Student: The target is a DUF2188 domain-containing protein from Sphingobacteriaceae, and the binder is an antibody Fv, numbered sequentially along each chain.

Target sequence: MKIYRYDDDHGKWTVNNFPFNESNLNPNVQEKAVEIANKLYEEGEPEGDLLYDKAVAKAKEWFLEMEG

Starting design: VH: QVQLVQSGAEVKKPGASVKVSCKASGYTLDDYGHSWVRQAPGQGIEWMGWIQGFFSESNYAQKVQGRVTMTTDRSTSTAYMDLRSLRSDDTAVYYCARNSHNIKNIDEHGYGIDVWGQGTTVTVSS VL: DVVMTQSPLSLPVTLGQPASISCRSSQSLVSSNGISRLNWFQQRPGQSPRRLIYKASTRDSGVPDRFSGSGSGTDFTLKISRVEAEDVGFYYCMQLIQSPRTFGGGTKVEIK

Structure prediction before any mutation:
Amino acid sequence: MKIYRYDDDHGKWTVNNFPFNESNLNPNVQEKAVEIANKLYEEGEPEGDLLYDKAVAKAKEWFLEMEG
Amino acid sequence: QVQLVQSGAEVKKPGASVKVSCKASGYTLDDYGHSWVRQAPGQGIEWMGWIQGFFSESNYAQKVQGRVTMTTDRSTSTAYMDLRSLRSDDTAVYYCARNSHNIKNIDEHGYGIDVWGQGTTVTVSS
Amino acid sequence: DVVMTQSPLSLPVTLGQPASISCRSSQSLVSSNGISRLNWFQQRPGQSPRRLIYKASTRDSGVPDRFSGSGSGTDFTLKISRVEAEDVGFYYCMQLIQSPRTFGGGTKVEIK
């Protein structure tokens, strides 16, 4: 039986339960950060502040790279 | 050693399609985004779009929107660009290129295109 | 779209003399984090492009120090302090402040 958190739209976190350490983030950045964090966690990165902060940093950079 | 190696030259008729491959070595393909650009004979460089295989997300230039599909295959470390409904003004050298942003490595930032493939000549003639 | 305008289109240069290439953008290339989002590429005859400069002024690894980039906001310059025979080719700027990415029209550097 397939577990929902593998390649599904739920993941471990949503924007509502993700432990953001930074306030006043753009909602699009929040959504992308959660997506990054879920995939990194699925690939074996341990949860914790290092993961959460990396996910936010990479989400900000994503919008500079992909969308402008 | 970071390298992008593209498939060989293609000669096509108008209305056909072409699929160019781009094999990455020395890094994990889907950790980076990849741009596709082209350069028509005697012309400047035109950006066609970008794919980030980590999310299977892509963004296509409006000029080729609807005719282009960009994909990645993690198992073969290969990116693909498929251009359909070819016209004579699609004659160009097509390049794949790596964007420097690594989604997993905090120290690798997106400051542009850092690695280019050798190019693939596509000739569209009636 | 951001329009990138290069000048000159052709630049004949005597060996050992300096060369200067201009790139102008239709809008500021400074991102919200203060970084100028501009690359310079070299394309030697018959070769694919090679990155020379990123962030407007940072030389890429392995690029000789005779190449330098400068500029602010919308005006950027690539300089070659002493042109060598291997510097023949086309030079392009590219903005990465927004999608689609756009290139300057190119500058052909040749030895006269």

How does the antibody sit?

Tutor: It lies across a largely helical surface. Heavy-chain CDR-H2 covers the target's Lys32 to Leu40 stretch and Trp62, while CDR-H3 runs along target Lys54, Lys58 and Glu61. Light-chain Arg37 and Arg101 reach target Glu65. All structures and binding effects here are computed, not measured.

Student: The first trial combines light-chain p.Asn33Gly and p.Arg37Lys. How does it bind compared with the start?

Tutor: Far more weakly, by prediction. In CDR-L1, Arg37 forms a salt bridge with target Glu65, and Asn33 grazes target Leu64. The variant has no reliable pose. Lysine's shorter reach or glycine's flexibility could be responsible, and the start remains the working design.

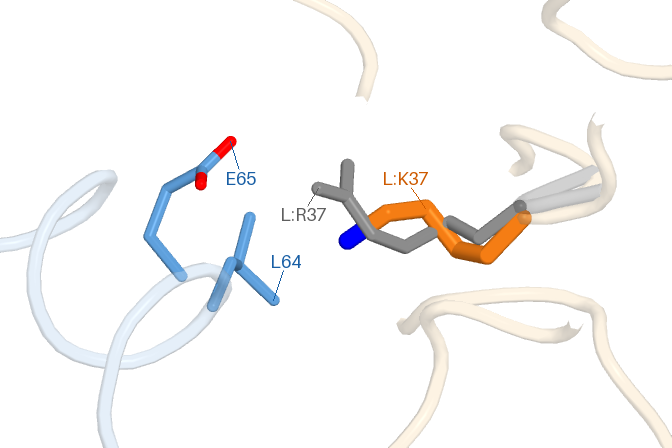
Light-chain p.Arg37Lys, overlaid on the earlier pose near target Leu64 and Glu65, with the old side chain gray, the new one orange and target residues blue. The close-ups each come from a single predicted structure, whose polar contacts are dashed; some don't hold up in repeat predictions, and the text doesn't count them.

Student: What are heavy-chain p.Gly33Leu, p.Glu57Trp and p.His101Phe likely to do to binding?

Tutor: Likely enhance it, the model predicts. Leu33 in CDR-H1 reaches target Trp62 and Met66, which glycine does not. In CDR-H2, Trp57 gives up a salt bridge with target Lys32 but ends a like-charge encounter with target Glu35, hydrogen-bonding to it instead and lying against target Lys32, Ile36 and Trp62. Phe101 in CDR-H3 loses a hydrogen bond to target Glu61 but meets target Trp62. Nonpolar cover around that tryptophan plausibly helps, though no single replacement can take the credit. All three enter the working design.

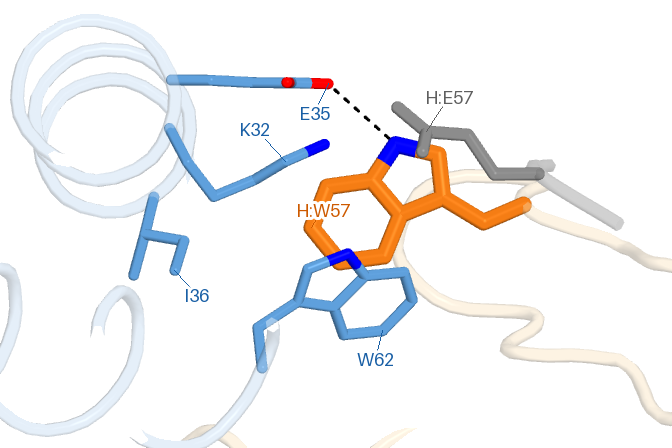
Heavy-chain p.Glu57Trp with target Lys32, Glu35, Ile36 and Trp62.

Student: In the model, does light-chain p.Arg101Pro tighten or loosen the complex?

Tutor: It loosens the modelled complex greatly and is dropped. Arg101 in CDR-L3 holds target Glu65 by a salt bridge and a hydrogen bond to its backbone. Proline can supply neither and makes no lasting contact.

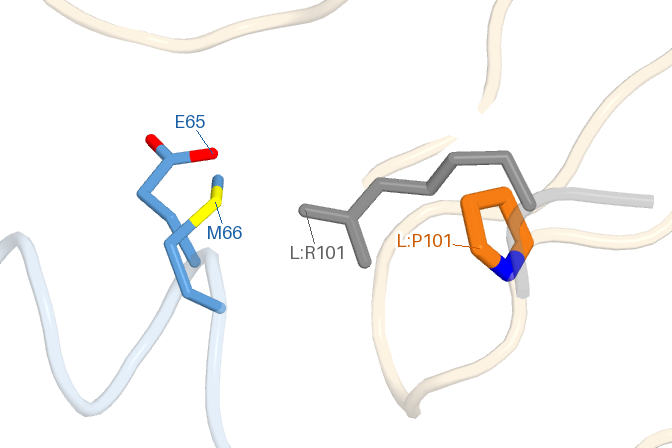
Light-chain p.Arg101Pro with target Glu65 and Met66.

Student: How does heavy-chain p.Lys104Arg with light-chain p.Arg101Lys compare with the working design?

Tutor: It is predicted to bind more tightly, and both replacements stay. Arg104 in CDR-H3 keeps lysine's contact with target Leu40 and backbone hydrogen bond to target Lys54, adding a salt bridge with target Glu45. Light-chain Lys101 loses its salt bridge but still bonds to the target Glu65 backbone. Arginine's longer reach is a plausible source of the gain, but it is not tested alone.

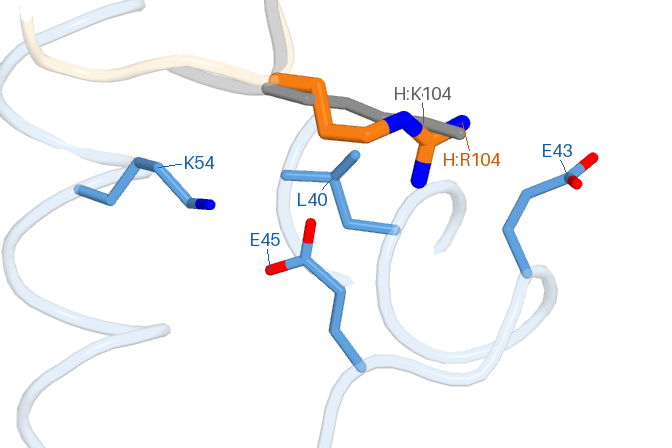
Heavy-chain p.Lys104Arg with target Leu40, Glu43, Glu45 and Lys54.

Student: What should heavy-chain p.Arg104Ile with light-chain p.Ile97Arg and p.Lys101Tyr do?

Tutor: They are expected to diminish binding sharply. Heavy-chain Ile104 still touches target Leu40 but loses the links to target Glu45 and Lys54. Light-chain Tyr101 loses the bond to target Glu65, and Arg97 only skims the target's tail. Polar links disappear on both chains, and none of this is kept.

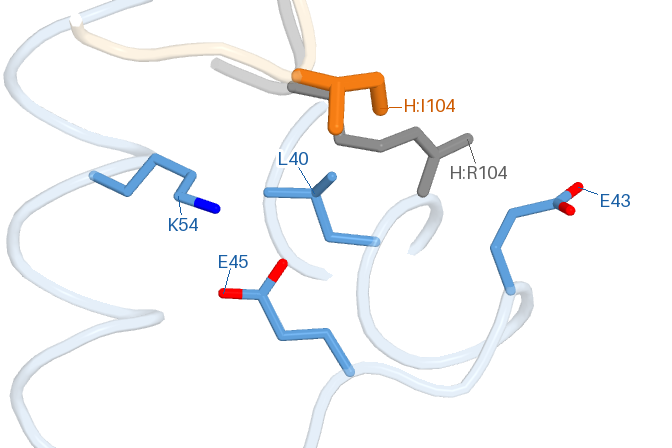
Heavy-chain p.Arg104Ile with target Leu40, Glu43, Glu45 and Lys54.

Student: Do heavy-chain p.Leu33Gly, p.Trp57Ala and p.Arg104Leu tighten or loosen the complex?

Tutor: They loosen it in the model, so the working design stands. Gly33 loses target Trp62, Ala57 loses target Lys32, and Leu104 cannot pair with target Glu45. Heavy-chain Trp50 gains contacts with target Met66 and Glu67, apparently too little to compensate.

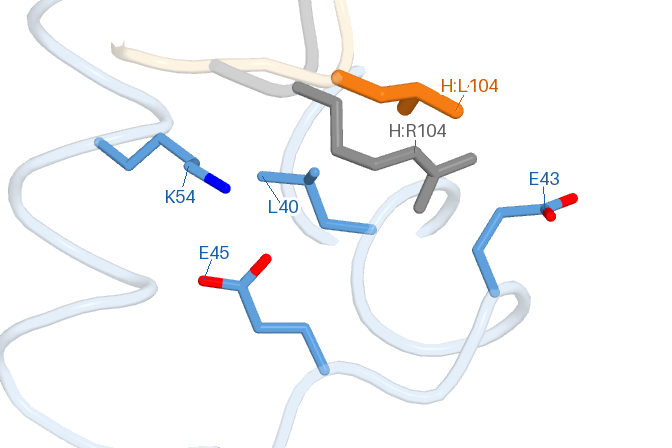
Heavy-chain p.Arg104Leu with target Leu40, Glu43, Glu45 and Lys54.

Student: Describe how heavy-chain p.Arg104Ile binds on its own.

Tutor: Its predicted binding is far weaker than the working design's, so arginine stays. Again target Leu40 remains in contact while the links to target Glu45 and Lys54 vanish. This replacement alone suffices for a large loss, suggesting that nonpolar contact is not enough at this acidic edge.

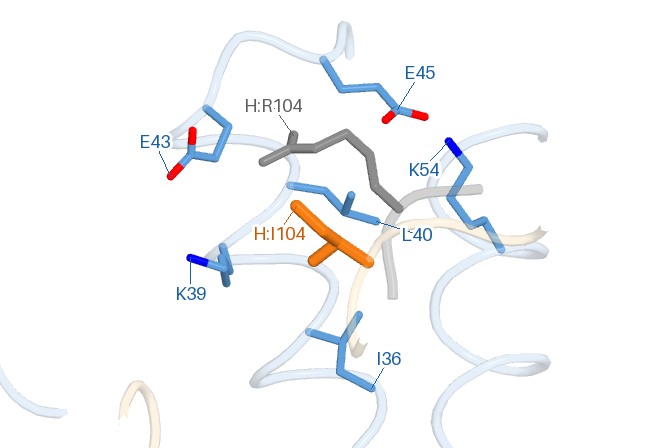
Heavy-chain p.Arg104Ile with target residues including Leu40, Glu45 and Lys54.

Student: What is heavy-chain p.Glu108Lys likely to do?

Tutor: Likely diminish binding, by prediction, and it is set aside. Both residues make the same backbone hydrogen bond from CDR-H3 to target Lys58, so the contacts don't explain it. Added positive charge near a lysine-bearing helix might be unfavorable, but that is conjecture.

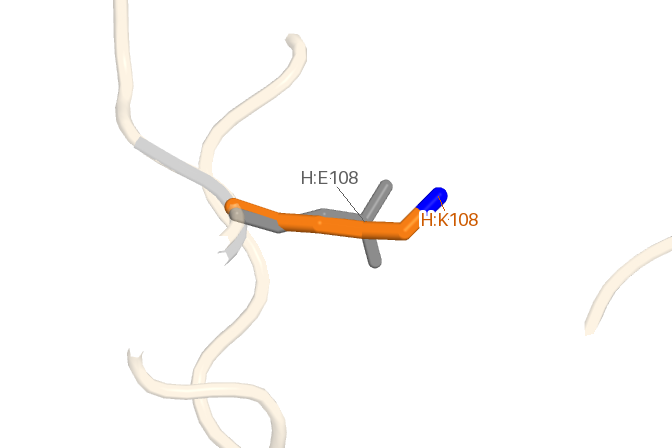
Heavy-chain p.Glu108Lys, with no target residue close enough to draw.

Student: What happens to the modelled complex with heavy-chain p.Asn102Arg and p.Glu108Asp plus light-chain p.Thr58Ile?

Tutor: It is predicted to loosen greatly, with no dependable pose, and nothing carries forward. Heavy-chain Asn102 and Glu108 both make backbone hydrogen bonds to target Lys58, whereas light-chain Thr58 has no stable contact. Disturbing CDR-H3's shape is one possible cause.

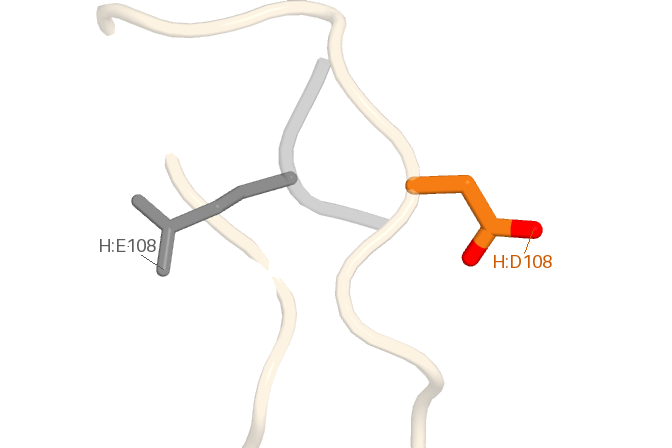
Heavy-chain p.Glu108Asp overlaid on the earlier pose, with no target residue close enough to draw.

Student: How does the trial with heavy-chain p.Asn99Lys and p.Asn102Phe plus light-chain p.Ser32Met compare?

Tutor: It is expected to bind far more weakly and is discarded. Beforehand, heavy-chain Asn99 has no consistent contact and light-chain Ser32 just brushes target Leu64; afterwards, the pose is uncertain. Bulk at heavy-chain 102 may again upset the loop beside target Lys58, though other replacements accompany it both times.

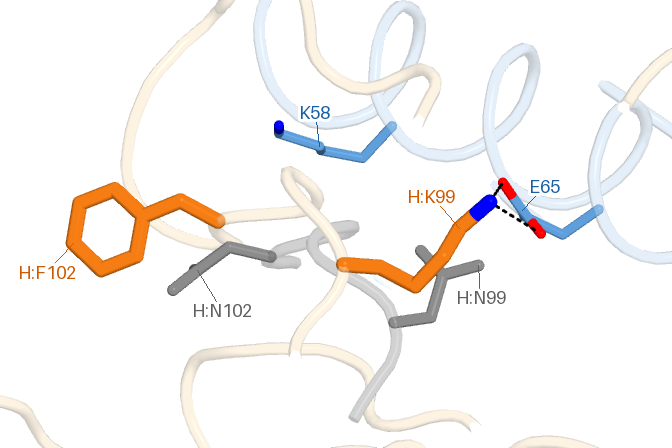
Heavy-chain p.Asn99Lys and p.Asn102Phe with target Lys58 and Glu65.

Student: What's the likely effect of light-chain p.Arg37His?

Tutor: It is predicted to diminish binding, so Arg37 stays. Histidine still touches target Glu65, but a hydrogen bond takes the place of the salt bridge. Being shorter and mostly neutral, it is presumably a poorer partner for a carboxylate.

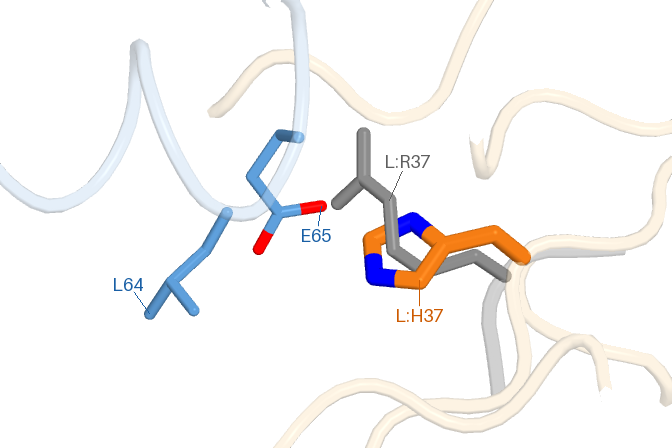
Light-chain p.Arg37His with target Leu64 and Glu65.

Student: Does heavy-chain p.Phe54Glu tighten or loosen the complex?

Tutor: It loosens the computed complex drastically and is not kept. Phe54 in CDR-H2 rests against target Lys39, Leu40 and Glu43; with glutamate, no convincing pose emerges. Losing the ring and putting an acid near target Glu43 probably outweigh any attraction to target Lys39.

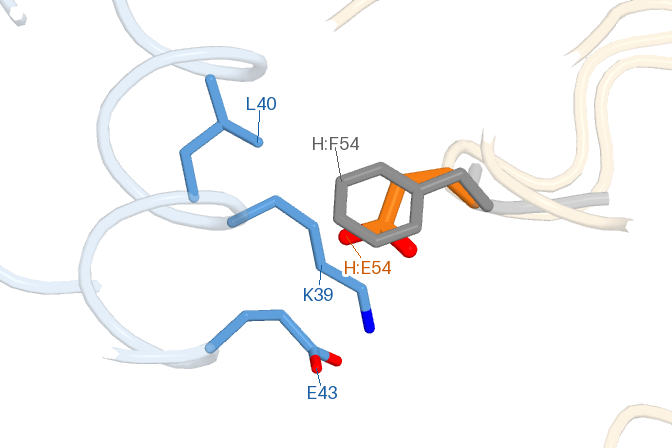
Heavy-chain p.Phe54Glu overlaid on the earlier pose, with target Lys39, Leu40 and Glu43.

Student: Describe how the light-chain p.Ser99Ile variant binds.

Tutor: More tightly than the working design, the model predicts, and it is adopted. Ser99 in CDR-L3 hardly reaches target Glu67, while isoleucine settles against target Met66, a natural nonpolar partner. Heavy-chain Asn59 also meets that methionine as heavy-chain Leu33 leaves it, and light-chain Gln98 gains target Gly68. The target's tail appears better cradled.

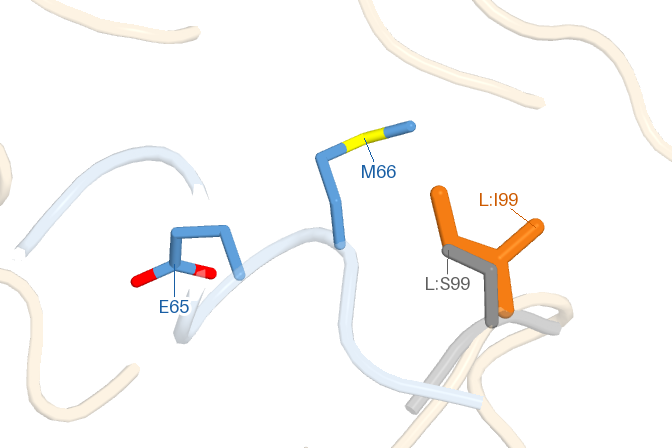
Light-chain p.Ser99Ile with target Glu65 and Met66.

Student: What are heavy-chain p.Ile103Leu and p.Ile106Thr with light-chain p.Ser32Tyr likely to do?

Tutor: They are expected to diminish binding; the working design is unchanged. In CDR-H3, Leu103 loses target Ile36, and Thr106 keeps target Lys54 but loses Ala57. Light-chain Tyr32 trades a hydrogen bond to target Glu67 for contact with Leu64. Any of these could contribute.

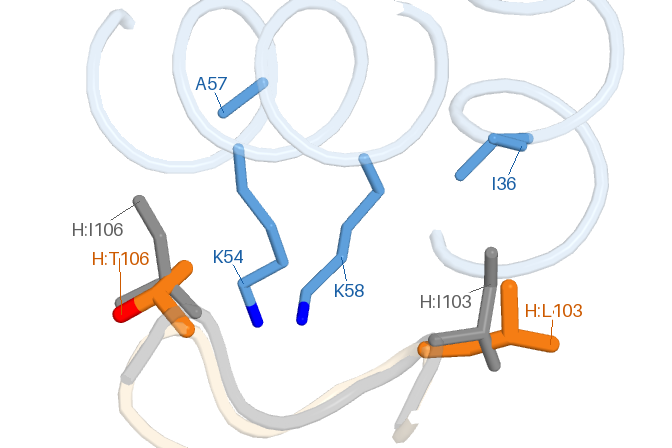
Heavy-chain p.Ile103Leu and p.Ile106Thr with target Ile36, Lys54, Ala57 and Lys58.

Student: Do heavy-chain p.Phe54Arg and p.Ile106Asp with light-chain p.Gln98Lys tighten the complex or loosen it?

Tutor: They loosen it greatly in the model, leaving no trustworthy pose, and are dropped. Charges replace heavy-chain Phe54 against target Lys39 and Glu43, heavy-chain Ile106 against target Lys54 and Ala57, and light-chain Gln98 against target Gly68. Close packing may matter more here than pairing charges, though the effects cannot be separated.

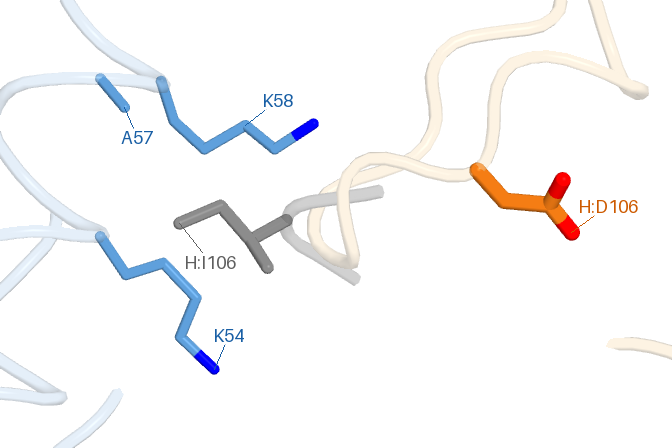
Heavy-chain p.Ile106Asp overlaid on the earlier pose, with target Lys54, Ala57 and Lys58.

Student: How does heavy-chain p.Ile103Thr with light-chain p.Ile99Val compare?

Tutor: It is predicted to bind more weakly, so both isoleucines remain. Heavy-chain Thr103 loses target Ile36, as leucine does, and light-chain Val99 only grazes target Met66. Both are smaller than isoleucine and probably underfill these nonpolar sites.

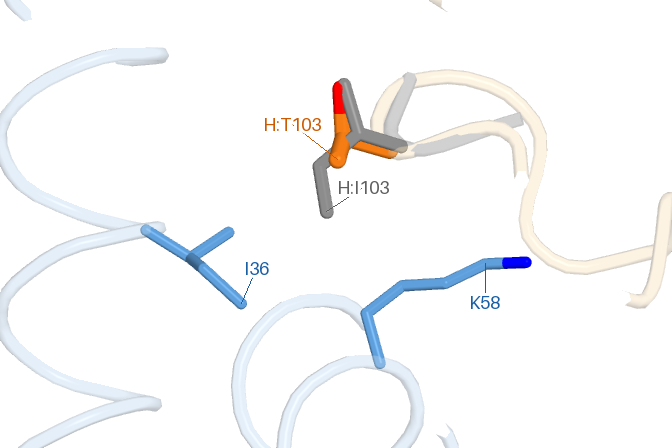
Heavy-chain p.Ile103Thr with target Ile36 and Lys58.

Student: What should heavy-chain p.Arg104Gly with light-chain p.Arg37Tyr do?

Tutor: Likely diminish binding severely, the model predicts, and neither is kept. Heavy-chain Gly104 retains the backbone bond to target Lys54 but loses Leu40 and Glu45. Light-chain Tyr37 loses the salt bridge with target Glu65. A new one between heavy-chain Asp31 and target Lys39 seemingly cannot make up for this.

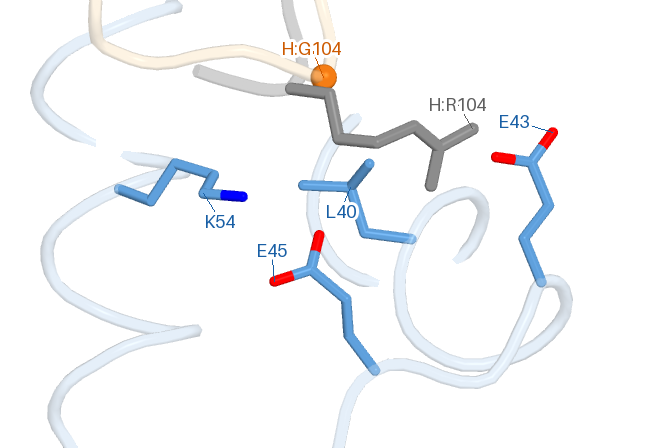
Heavy-chain p.Arg104Gly with target Leu40, Glu43, Glu45 and Lys54.

Student: In the model, do heavy-chain p.Arg104Leu and light-chain p.Ile97Leu tighten or loosen the complex?

Tutor: They are predicted to loosen it greatly and are set aside. Heavy-chain Leu104 keeps target Leu40 but loses Glu45 and Lys54, and heavy-chain Arg74 loses its salt bridge with target Glu43. Light-chain 97 is peripheral either way. The contacts don't settle why this fares worse than the earlier Leu104 combination, although that one keeps the bond to target Lys54.

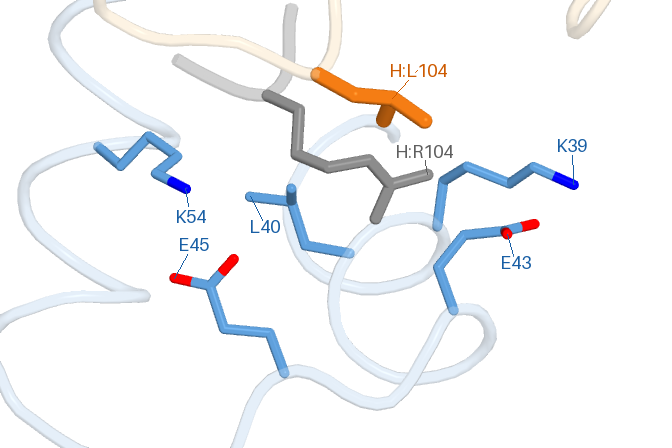
Heavy-chain p.Arg104Leu with target Lys39, Leu40, Glu43, Glu45 and Lys54.

Student: Which design is best overall?

Tutor: The one carrying heavy-chain p.Gly33Leu, p.Glu57Trp, p.His101Phe and p.Lys104Arg with light-chain p.Ser99Ile and p.Arg101Lys. It is predicted to bind far better than the start, with a confidently modelled interface.

Final design: VH: QVQLVQSGAEVKKPGASVKVSCKASGYTLDDYLHSWVRQAPGQGIEWMGWIQGFFSWSNYAQKVQGRVTMTTDRSTSTAYMDLRSLRSDDTAVYYCARNSFNIRNIDEHGYGIDVWGQGTTVTVSS VL: DVVMTQSPLSLPVTLGQPASISCRSSQSLVSSNGISRLNWFQQRPGQSPRRLIYKASTRDSGVPDRFSGSGSGTDFTLKISRVEAEDVGFYYCMQLIQIPKTFGGGTKVEIK

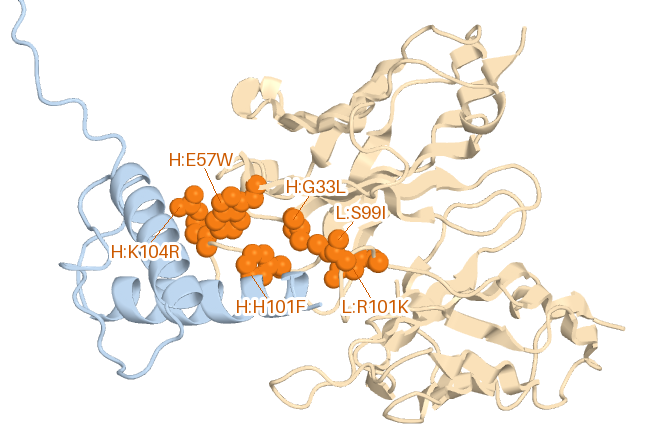
The whole final complex, with the target pale blue, the binder pale orange and side chains that differ from the start as orange spheres.

Student: What does this target want from a binder?

Tutor: The predictions favor a nonpolar center with positive charges at its acidic edges. Heavy-chain Leu33, Trp57 and Phe101, supported as a group, surround target Trp62. Heavy-chain Phe54 lays a ring against target Lys39 and Glu43. Isoleucine suits light-chain 99 at target Met66 and, on less direct evidence, heavy-chain 103 and 106 at target Ile36 and Ala57.

At the edges, they favor arginine at heavy-chain 104 for target Glu45 and at light-chain 37 for target Glu65, with a long hydrogen-bond donor at light-chain 101. They argue against neutral residues at those arginines, proline at light-chain 101, charge at heavy-chain 54 and smaller side chains at the nonpolar sites. They also favor keeping heavy-chain Asn102 and Glu108, where the CDR-H3 backbone holds target Lys58.